The target is an AraC effector-binding domain-containing protein from Ignavibacteria.

Target sequence: MSFKYEIKEQRIQPTASIRTRTSLSQLPDTIRKSYQDISAHLEKTGVICSGAPFAIYYNMDINDIDVELGFPVGKDIREKNEIKNSIIPAGKVLQFTHIGPYSELEKTYGDAMKWVKENNISTTGTICEFYLNDPATTPPSDLETEIRFYIK

Starting minibinder: MFEEEVEKFKEAMEDEDPDPDELVSDLQKVAEMARDEEDYFEVFMLALIFLARFIEQDDLQHGRFFRR

Backbone model:
Amino acid sequence: MSFKYEIKEQRIQPTASIRTRTSLSQLPDTIRKSYQDISAHLEKTGVICSGAPFAIYYNMDINDIDVELGFPVGKDIREKNEIKNSIIPAGKVLQFTHIGPYSELEKTYGDAMKWVKENNISTTGTICEFYLNDPATTPPSDLETEIRFYIK
Amino acid sequence: MFEEEVEKFKEAMEDEDPDPDELVSDLQKVAEMARDEEDYFEVFMLALIFLARFIEQDDLQHGRFFRR
Repeated sequence: MSFKYEIKEQRIQPTASIRTRTSLSQLPDTIRKSYQDISAHLEKTGVICSGAPFAIYYNMDINDIDVELGFPVGKDIREKNEIKNSIIPAGKVLQFTHIGPYSELEKTYGDAMKWVKENNISTTGTICEFYLNDPATTPPSDLETEIRFYIK
Repeated sequence: MFEEEVEKFKEAMEDEDPDPDELVSDLQKVAEMARDEEDYFEVFMLALIFLARFIEQDDLQHGRFFRR
């Protein structure tokens, strides 16, 4: 059994990604379209994902969200439209995992923020979420979301 | 004030059939009351929780969220 909160070094991870600016109200549609487009492109070009799909949120402005959506890959892709060769940035991270429905994420994030505060950790405001299993084929109680707060 | 608006937003998120446009508007009001980086971070966490709610709902209504 691993610790609930782990401080570790994130290494640069090559990705096939779309990075865009959007509003909170448009974010669900933006996410859905982006993953559909990337997934279709990787399948068409024969690129195998090297890990779980992810979302990186680079800022905390809900009116102008800077988000990167993608899949880790083992080799460079042929870029198409908004789909680019990119990276998950290197840096110090606090990692924790949520097991359960997405509707229960509030408690997980709240507990993480409390822990961060109690341990005098400063976050950079960049957050990465990894979606370890597919909600379409996984019961909500079994969903696993791995979360990384970038920290100073 | 800020804390009270956060709690009101959380309660609205628990509604059986929430209107996403109203929730976004509510969260924007919470964001206007934020005083420091800690408050802004909490607002952003609430935004991610909002997103999680509507991604899950969309999977049930409009098909899969991911393609792998």

All structures and effects on binding described here are computed predictions, presumably reasonable guesses, and none has been measured.

Round 1 makes the substitution F44W in the binder's third helix, and predicted affinity is essentially unchanged. F44 lies against target Y57, N59, M60 and I127. Tryptophan keeps Y57 and M60 but trades the others for I62 and I65, while binder M45 loses target I127 and F149. This largely hydrophobic patch seems to accept either aromatic ring. The starting design remains the running best.

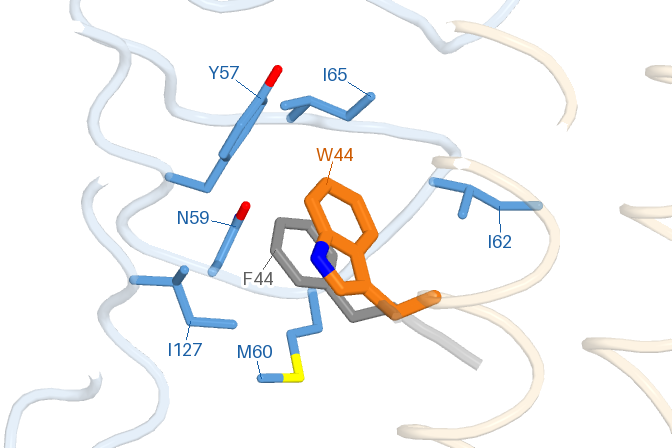
F44W near target Y57, M60, I62 and I127, with the old side chain gray, the new one orange and target residues blue. Each close-up shows one of several predicted models, with close polar atoms joined by dashes; the text follows the consensus of the predictions, so the two can differ.

Round 2 combines K10R in the first helix with F44V, and is expected to reduce affinity. No reliable pose emerges, so the new contacts are unknown. Arginine could in principle keep K10's salt bridge to target E106, whereas valine is probably too short to replace the ring at 44. Neither is kept.

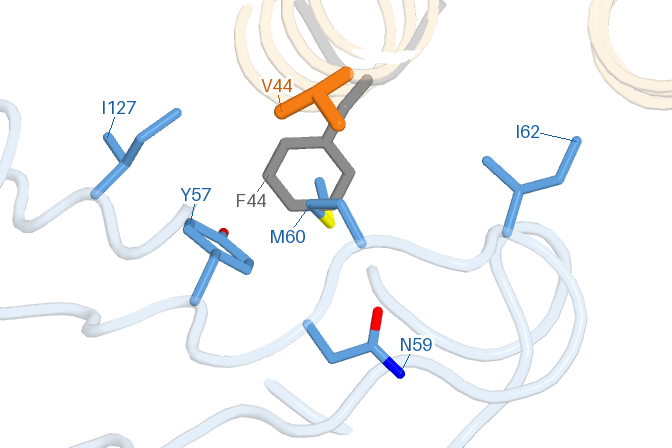
F44V with target Y57, N59, M60, I62 and I127.

Round 3 pairs I49L in the third helix with L60I in the loop that follows, and is expected to enhance affinity. Binder L60 has no lasting contact, but in the shifted pose I60 meets target Y35, Y102 and Y131, whose rings suit a hydrophobic partner. Position 49 goes from resting against target E106 to grazing it and S103, and binder F41 gains target Y109. Anchoring the loop may explain the gain, though neither substitution is tested alone. This becomes the running best.

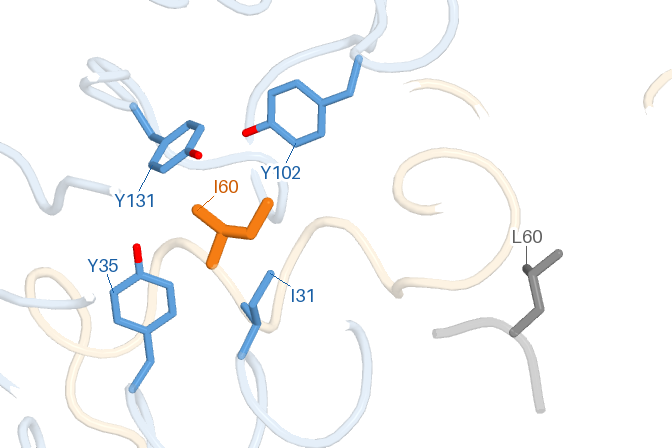
L60I among target I31, Y35, Y102 and Y131, with the old binder laid onto the new pose.

In round 4, K10R and R64G leave expected affinity about where it is. R10 preserves the salt bridge to target E106, and loop position 64 has no stable partner before or after. Binder Q57 loses target Y102 at no evident cost. Since arginine is tolerated at 10, F44V is the likelier cause of round 2's loss. The running best stands.

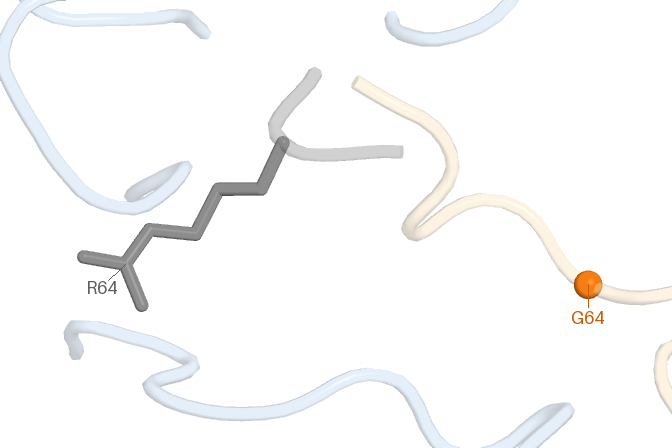
R64G, with the old binder laid onto the new pose and no target residue near enough to draw.

Round 5 tries F50V and Q61D, and a reduction in affinity is expected. F50, in the third helix, spans target L24 and P28, but the smaller valine reaches only L24. Aspartate gives up Q61's faint contact with target P53. The pose moves, and binder I60 loses target Y102. Thinner hydrophobic packing is a plausible cause, and the pair is dropped.

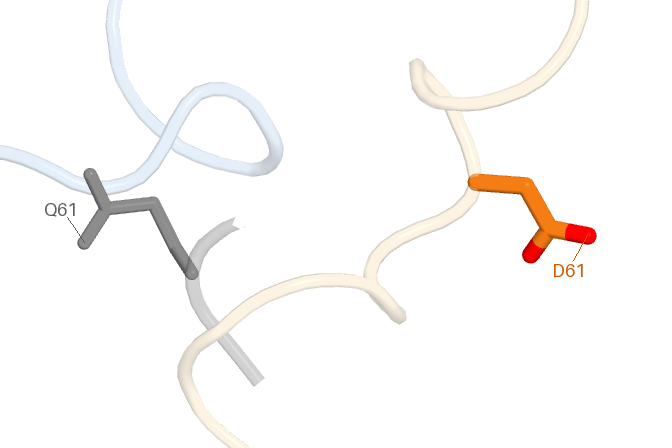
Q61D, with the old binder laid onto the new pose and no target residue close enough to show.

Round 6 brings L48F and Q57I, which are expected to reduce affinity sharply. L48, in the third helix, sits against target Y57 and Y109. Phenylalanine keeps both and also meets E129, while isoleucine at binder position 57 loses target Y102. The pose shifts, perhaps because the ring crowds a site sized for leucine and presses on a carboxylate. Both are discarded.

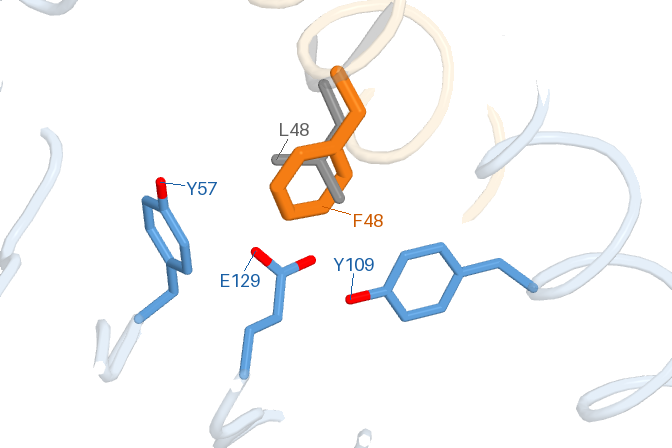
L48F with target Y57, Y109 and E129.

With the loop substitutions Q57R and D59E, round 7 is expected to reduce affinity. Binder D59 forms a salt bridge with target R32, which glutamate fails to keep despite its identical charge. R57 finds no partner to replace target Y102, and the pose shifts. Side-chain length may matter here as well as charge. The running best is unchanged.

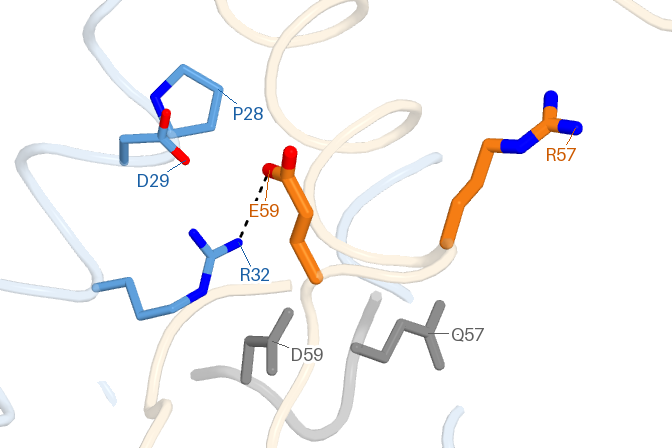
D59E and Q57R with target P28, D29 and R32, the old binder laid onto the new pose.

Round 8 changes the loop with Q57E, R64G, F65E and F66Y, to little effect on predicted affinity. E57 leaves target Y102 and only brushes P135 and A136. Positions 64 and 65 remain without steady partners, while Y66 finds target G51 and A52 where F66 is unengaged. These positions appear tolerant in this pose, though gains and losses could cancel. None is carried forward.

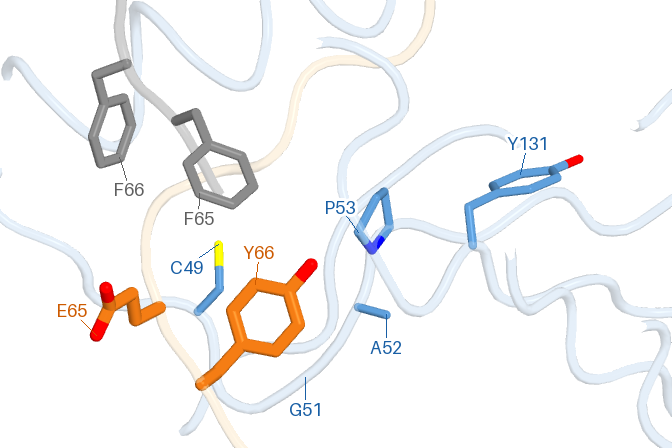
F66Y and F65E near target C49, G51, A52, P53 and Y131, with the old binder laid onto the new pose.

Round 9 introduces L27K and R68S, and a large reduction in affinity is expected. Binder L27, in the second helix, rests on target I62, whereas the terminal R68 only skims target E43. The variant cannot be placed with confidence. Putting a charge into a hydrophobic contact is the more likely problem, and both substitutions are set aside.

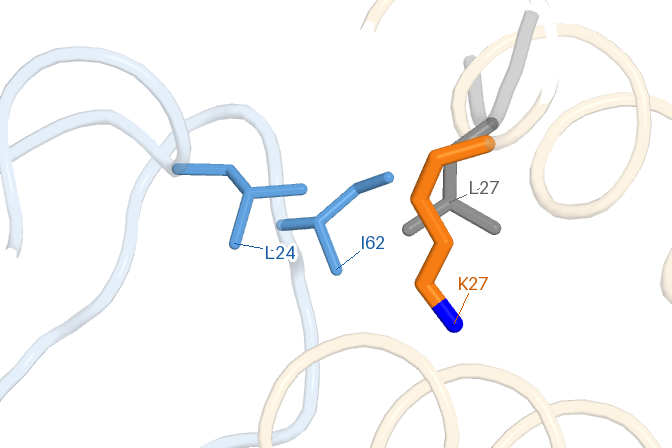
L27K with target L24 and I62.

Round 10 tests Q61M alone, with no appreciable change in expected affinity. Methionine settles against target P53, which glutamine hardly reaches, and binder F65 gains target A52 and P53. A flexible nonpolar chain evidently fits, but the added packing brings no clear benefit. The running best keeps Q61.

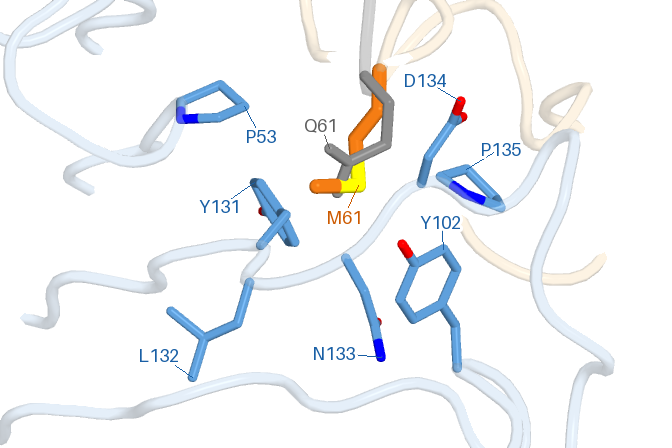
Q61M near target P53, Y102, Y131 and P135.

In round 11, F44L and R64D are expected to reduce affinity greatly. Leucine retains target M60 and I127 but loses Y57, and binder F41 loses target Y109. Position 64 stays unengaged. Tryptophan is tolerated at 44 while valine and leucine both appear in poorer designs, suggesting that this site needs a large aromatic side chain. The pair is not kept.

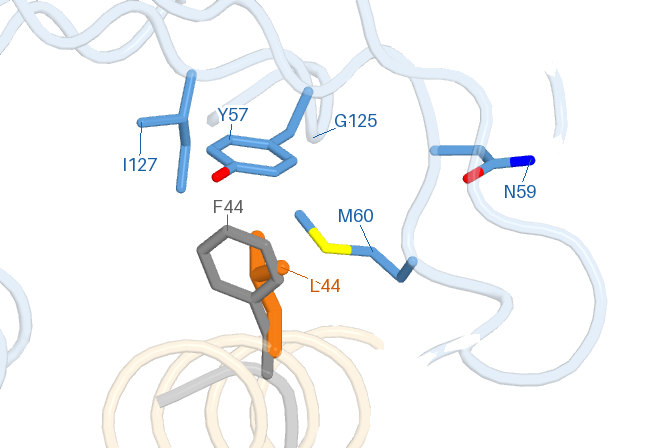
F44L with target Y57, N59, M60 and I127.

Round 12 joins F50V to Q57E, and expected affinity falls steeply. Valine again keeps target L24 but loses P28, and E57 lets go of target Y102. In the shifted pose, binder R64 also approaches the like-charged target R32. Q57E is tolerated in round 8, while both designs with F50V lose ground, so suspicion falls on the missing ring. The running best holds.

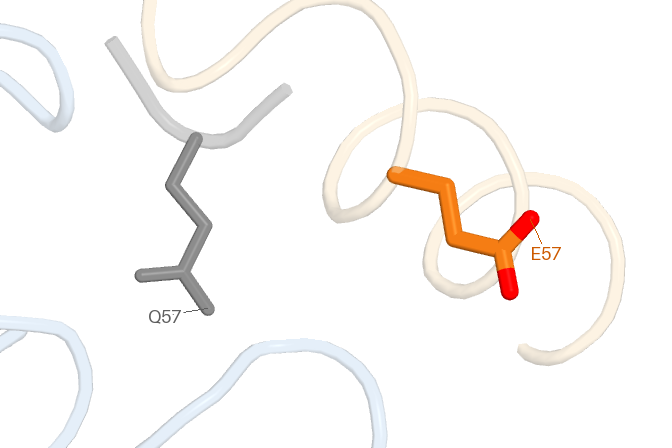
Q57E, with the old binder laid onto the new pose and no target residue within drawing range.

Round 13 makes A31F, Q61F, H62P and F66Y, together expected to enhance affinity. In the second helix, F31 extends alanine's contact with target I62 to target D61. Binder F61 goes well beyond glutamine's light touch on target P53, adding Y35, Y131 and P135. The previously unengaged position 62 now meets target S39. Y66, also newly engaged, lies along target P53, L132, N133 and D134 and hydrogen bonds to the backbone of Y131 and N133.

Aromatic rings suit this tyrosine- and proline-rich surface, and the new proline may stiffen the binder's loop, but the credit cannot be divided. All four enter the running best.

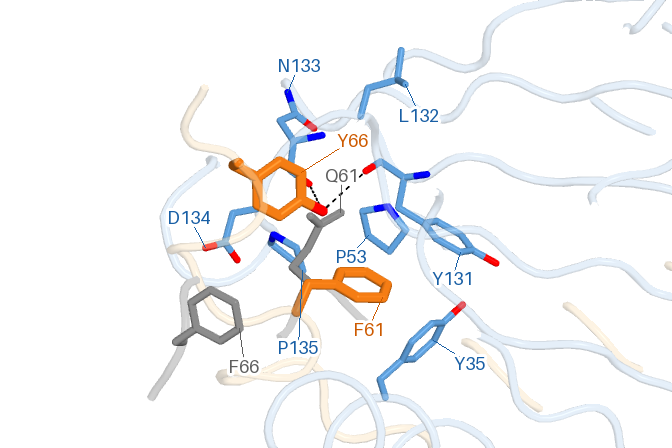
Q61F and F66Y with target Y35, P53, Y131, L132, N133, D134 and P135.

Round 14 applies A47L and F54L in the third helix, and is expected to reduce affinity substantially. A47 touches target L24, whereas leucine meets I62 and I65 instead. L54 sits more firmly on target P28 than F54 does. Elsewhere, binder L27 loses target I62, and binder L51 loses target P28. The added bulk at 47 may displace neighbouring contacts. Neither substitution is retained.

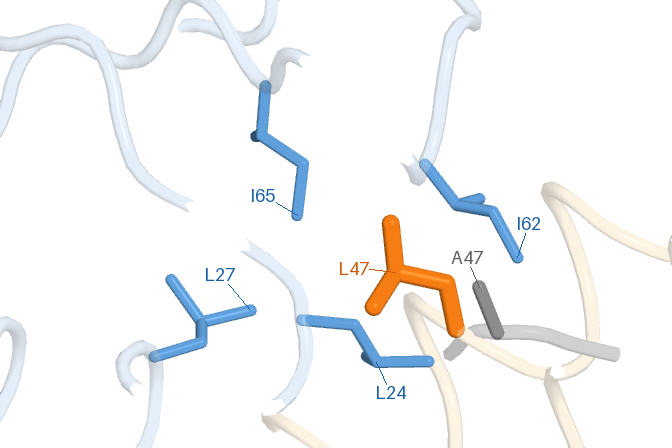
A47L with target L24, L27, I62 and I65.

For round 15, V24Q and F61Y, the expectation is a large reduction in affinity. Binder V24, in the second helix, touches target L24 and S25, but glutamine keeps only S25. Y61 holds target Y131 and loses Y35, P53 and P135. The pose shifts, and hydrogen bonds from the binder's backbone to target R32 disappear. Both substitutions add polarity to mostly nonpolar contacts, so either could be responsible. The running best stays.

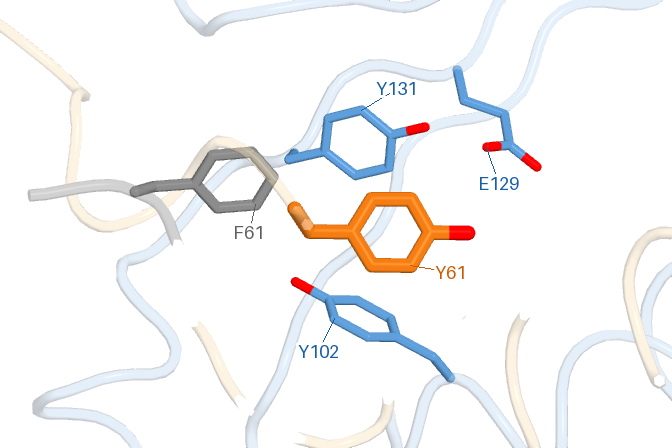
F61Y with target Y102, E129 and Y131, the old binder laid onto the new pose.

Round 16 makes M45R alone, which is expected to enhance affinity. M45, in the third helix, lies against target E106 and Y109. Arginine keeps both, adds G110, and forms a salt bridge with E106 and a hydrogen bond to its backbone. Its long aliphatic stem probably replaces methionine's packing while its charged tip complements the acid. The substitution joins the running best.

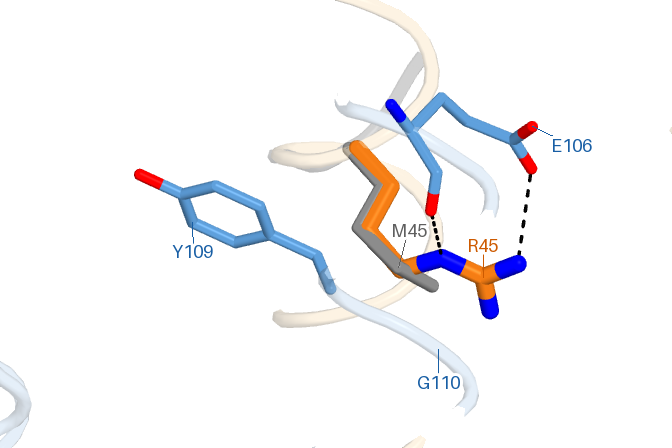
M45R with target E106, Y109 and G110.

The best design overall carries A31F, M45R, I49L, L60I, Q61F, H62P and F66Y. Its interface is confidently modelled, and its predicted affinity is far above that of the start.

Final sequence: MFEEEVEKFKEAMEDEDPDPDELVSDLQKVFEMARDEEDYFEVFRLALLFLARFIEQDDIFPGRFYRR

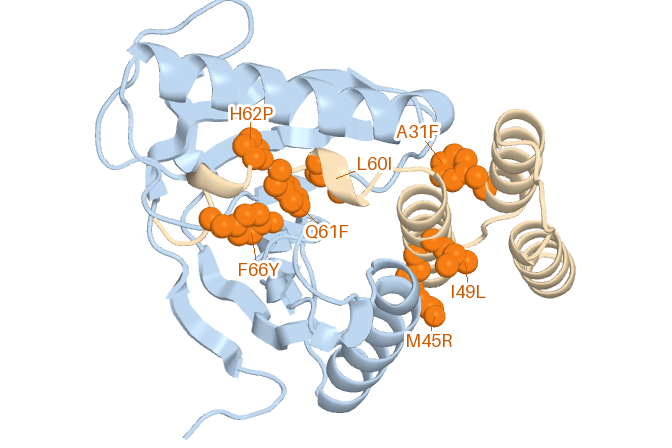
The final complex, with the target pale blue, the binder pale orange and side chains that differ from the start as orange spheres.

For this target, the predictions favor a hydrophobic third helix, with binder F41, a large aromatic at 44 and leucine at 48 covering target Y57, M60, Y109, M113 and I127. They favor a ring at 50 across target L24 and P28, a small residue at 47, and nonpolar side chains at 24, 27 and 31 facing target L24 and I62. In the loop, the preferred set is I60, F61, P62 and Y66, along target Y35, S39, P53 and Y131 through P135. Positive side chains at binder 10 and especially 45 suit target E106, while binder E38 pairs with target K117.

The predictions argue against shrinking 44 or 50, enlarging 47 or 48, lengthening D59, and putting charge or polarity at 24, 27 or 61. These cautions are inferences, since each comes from substitutions made in pairs.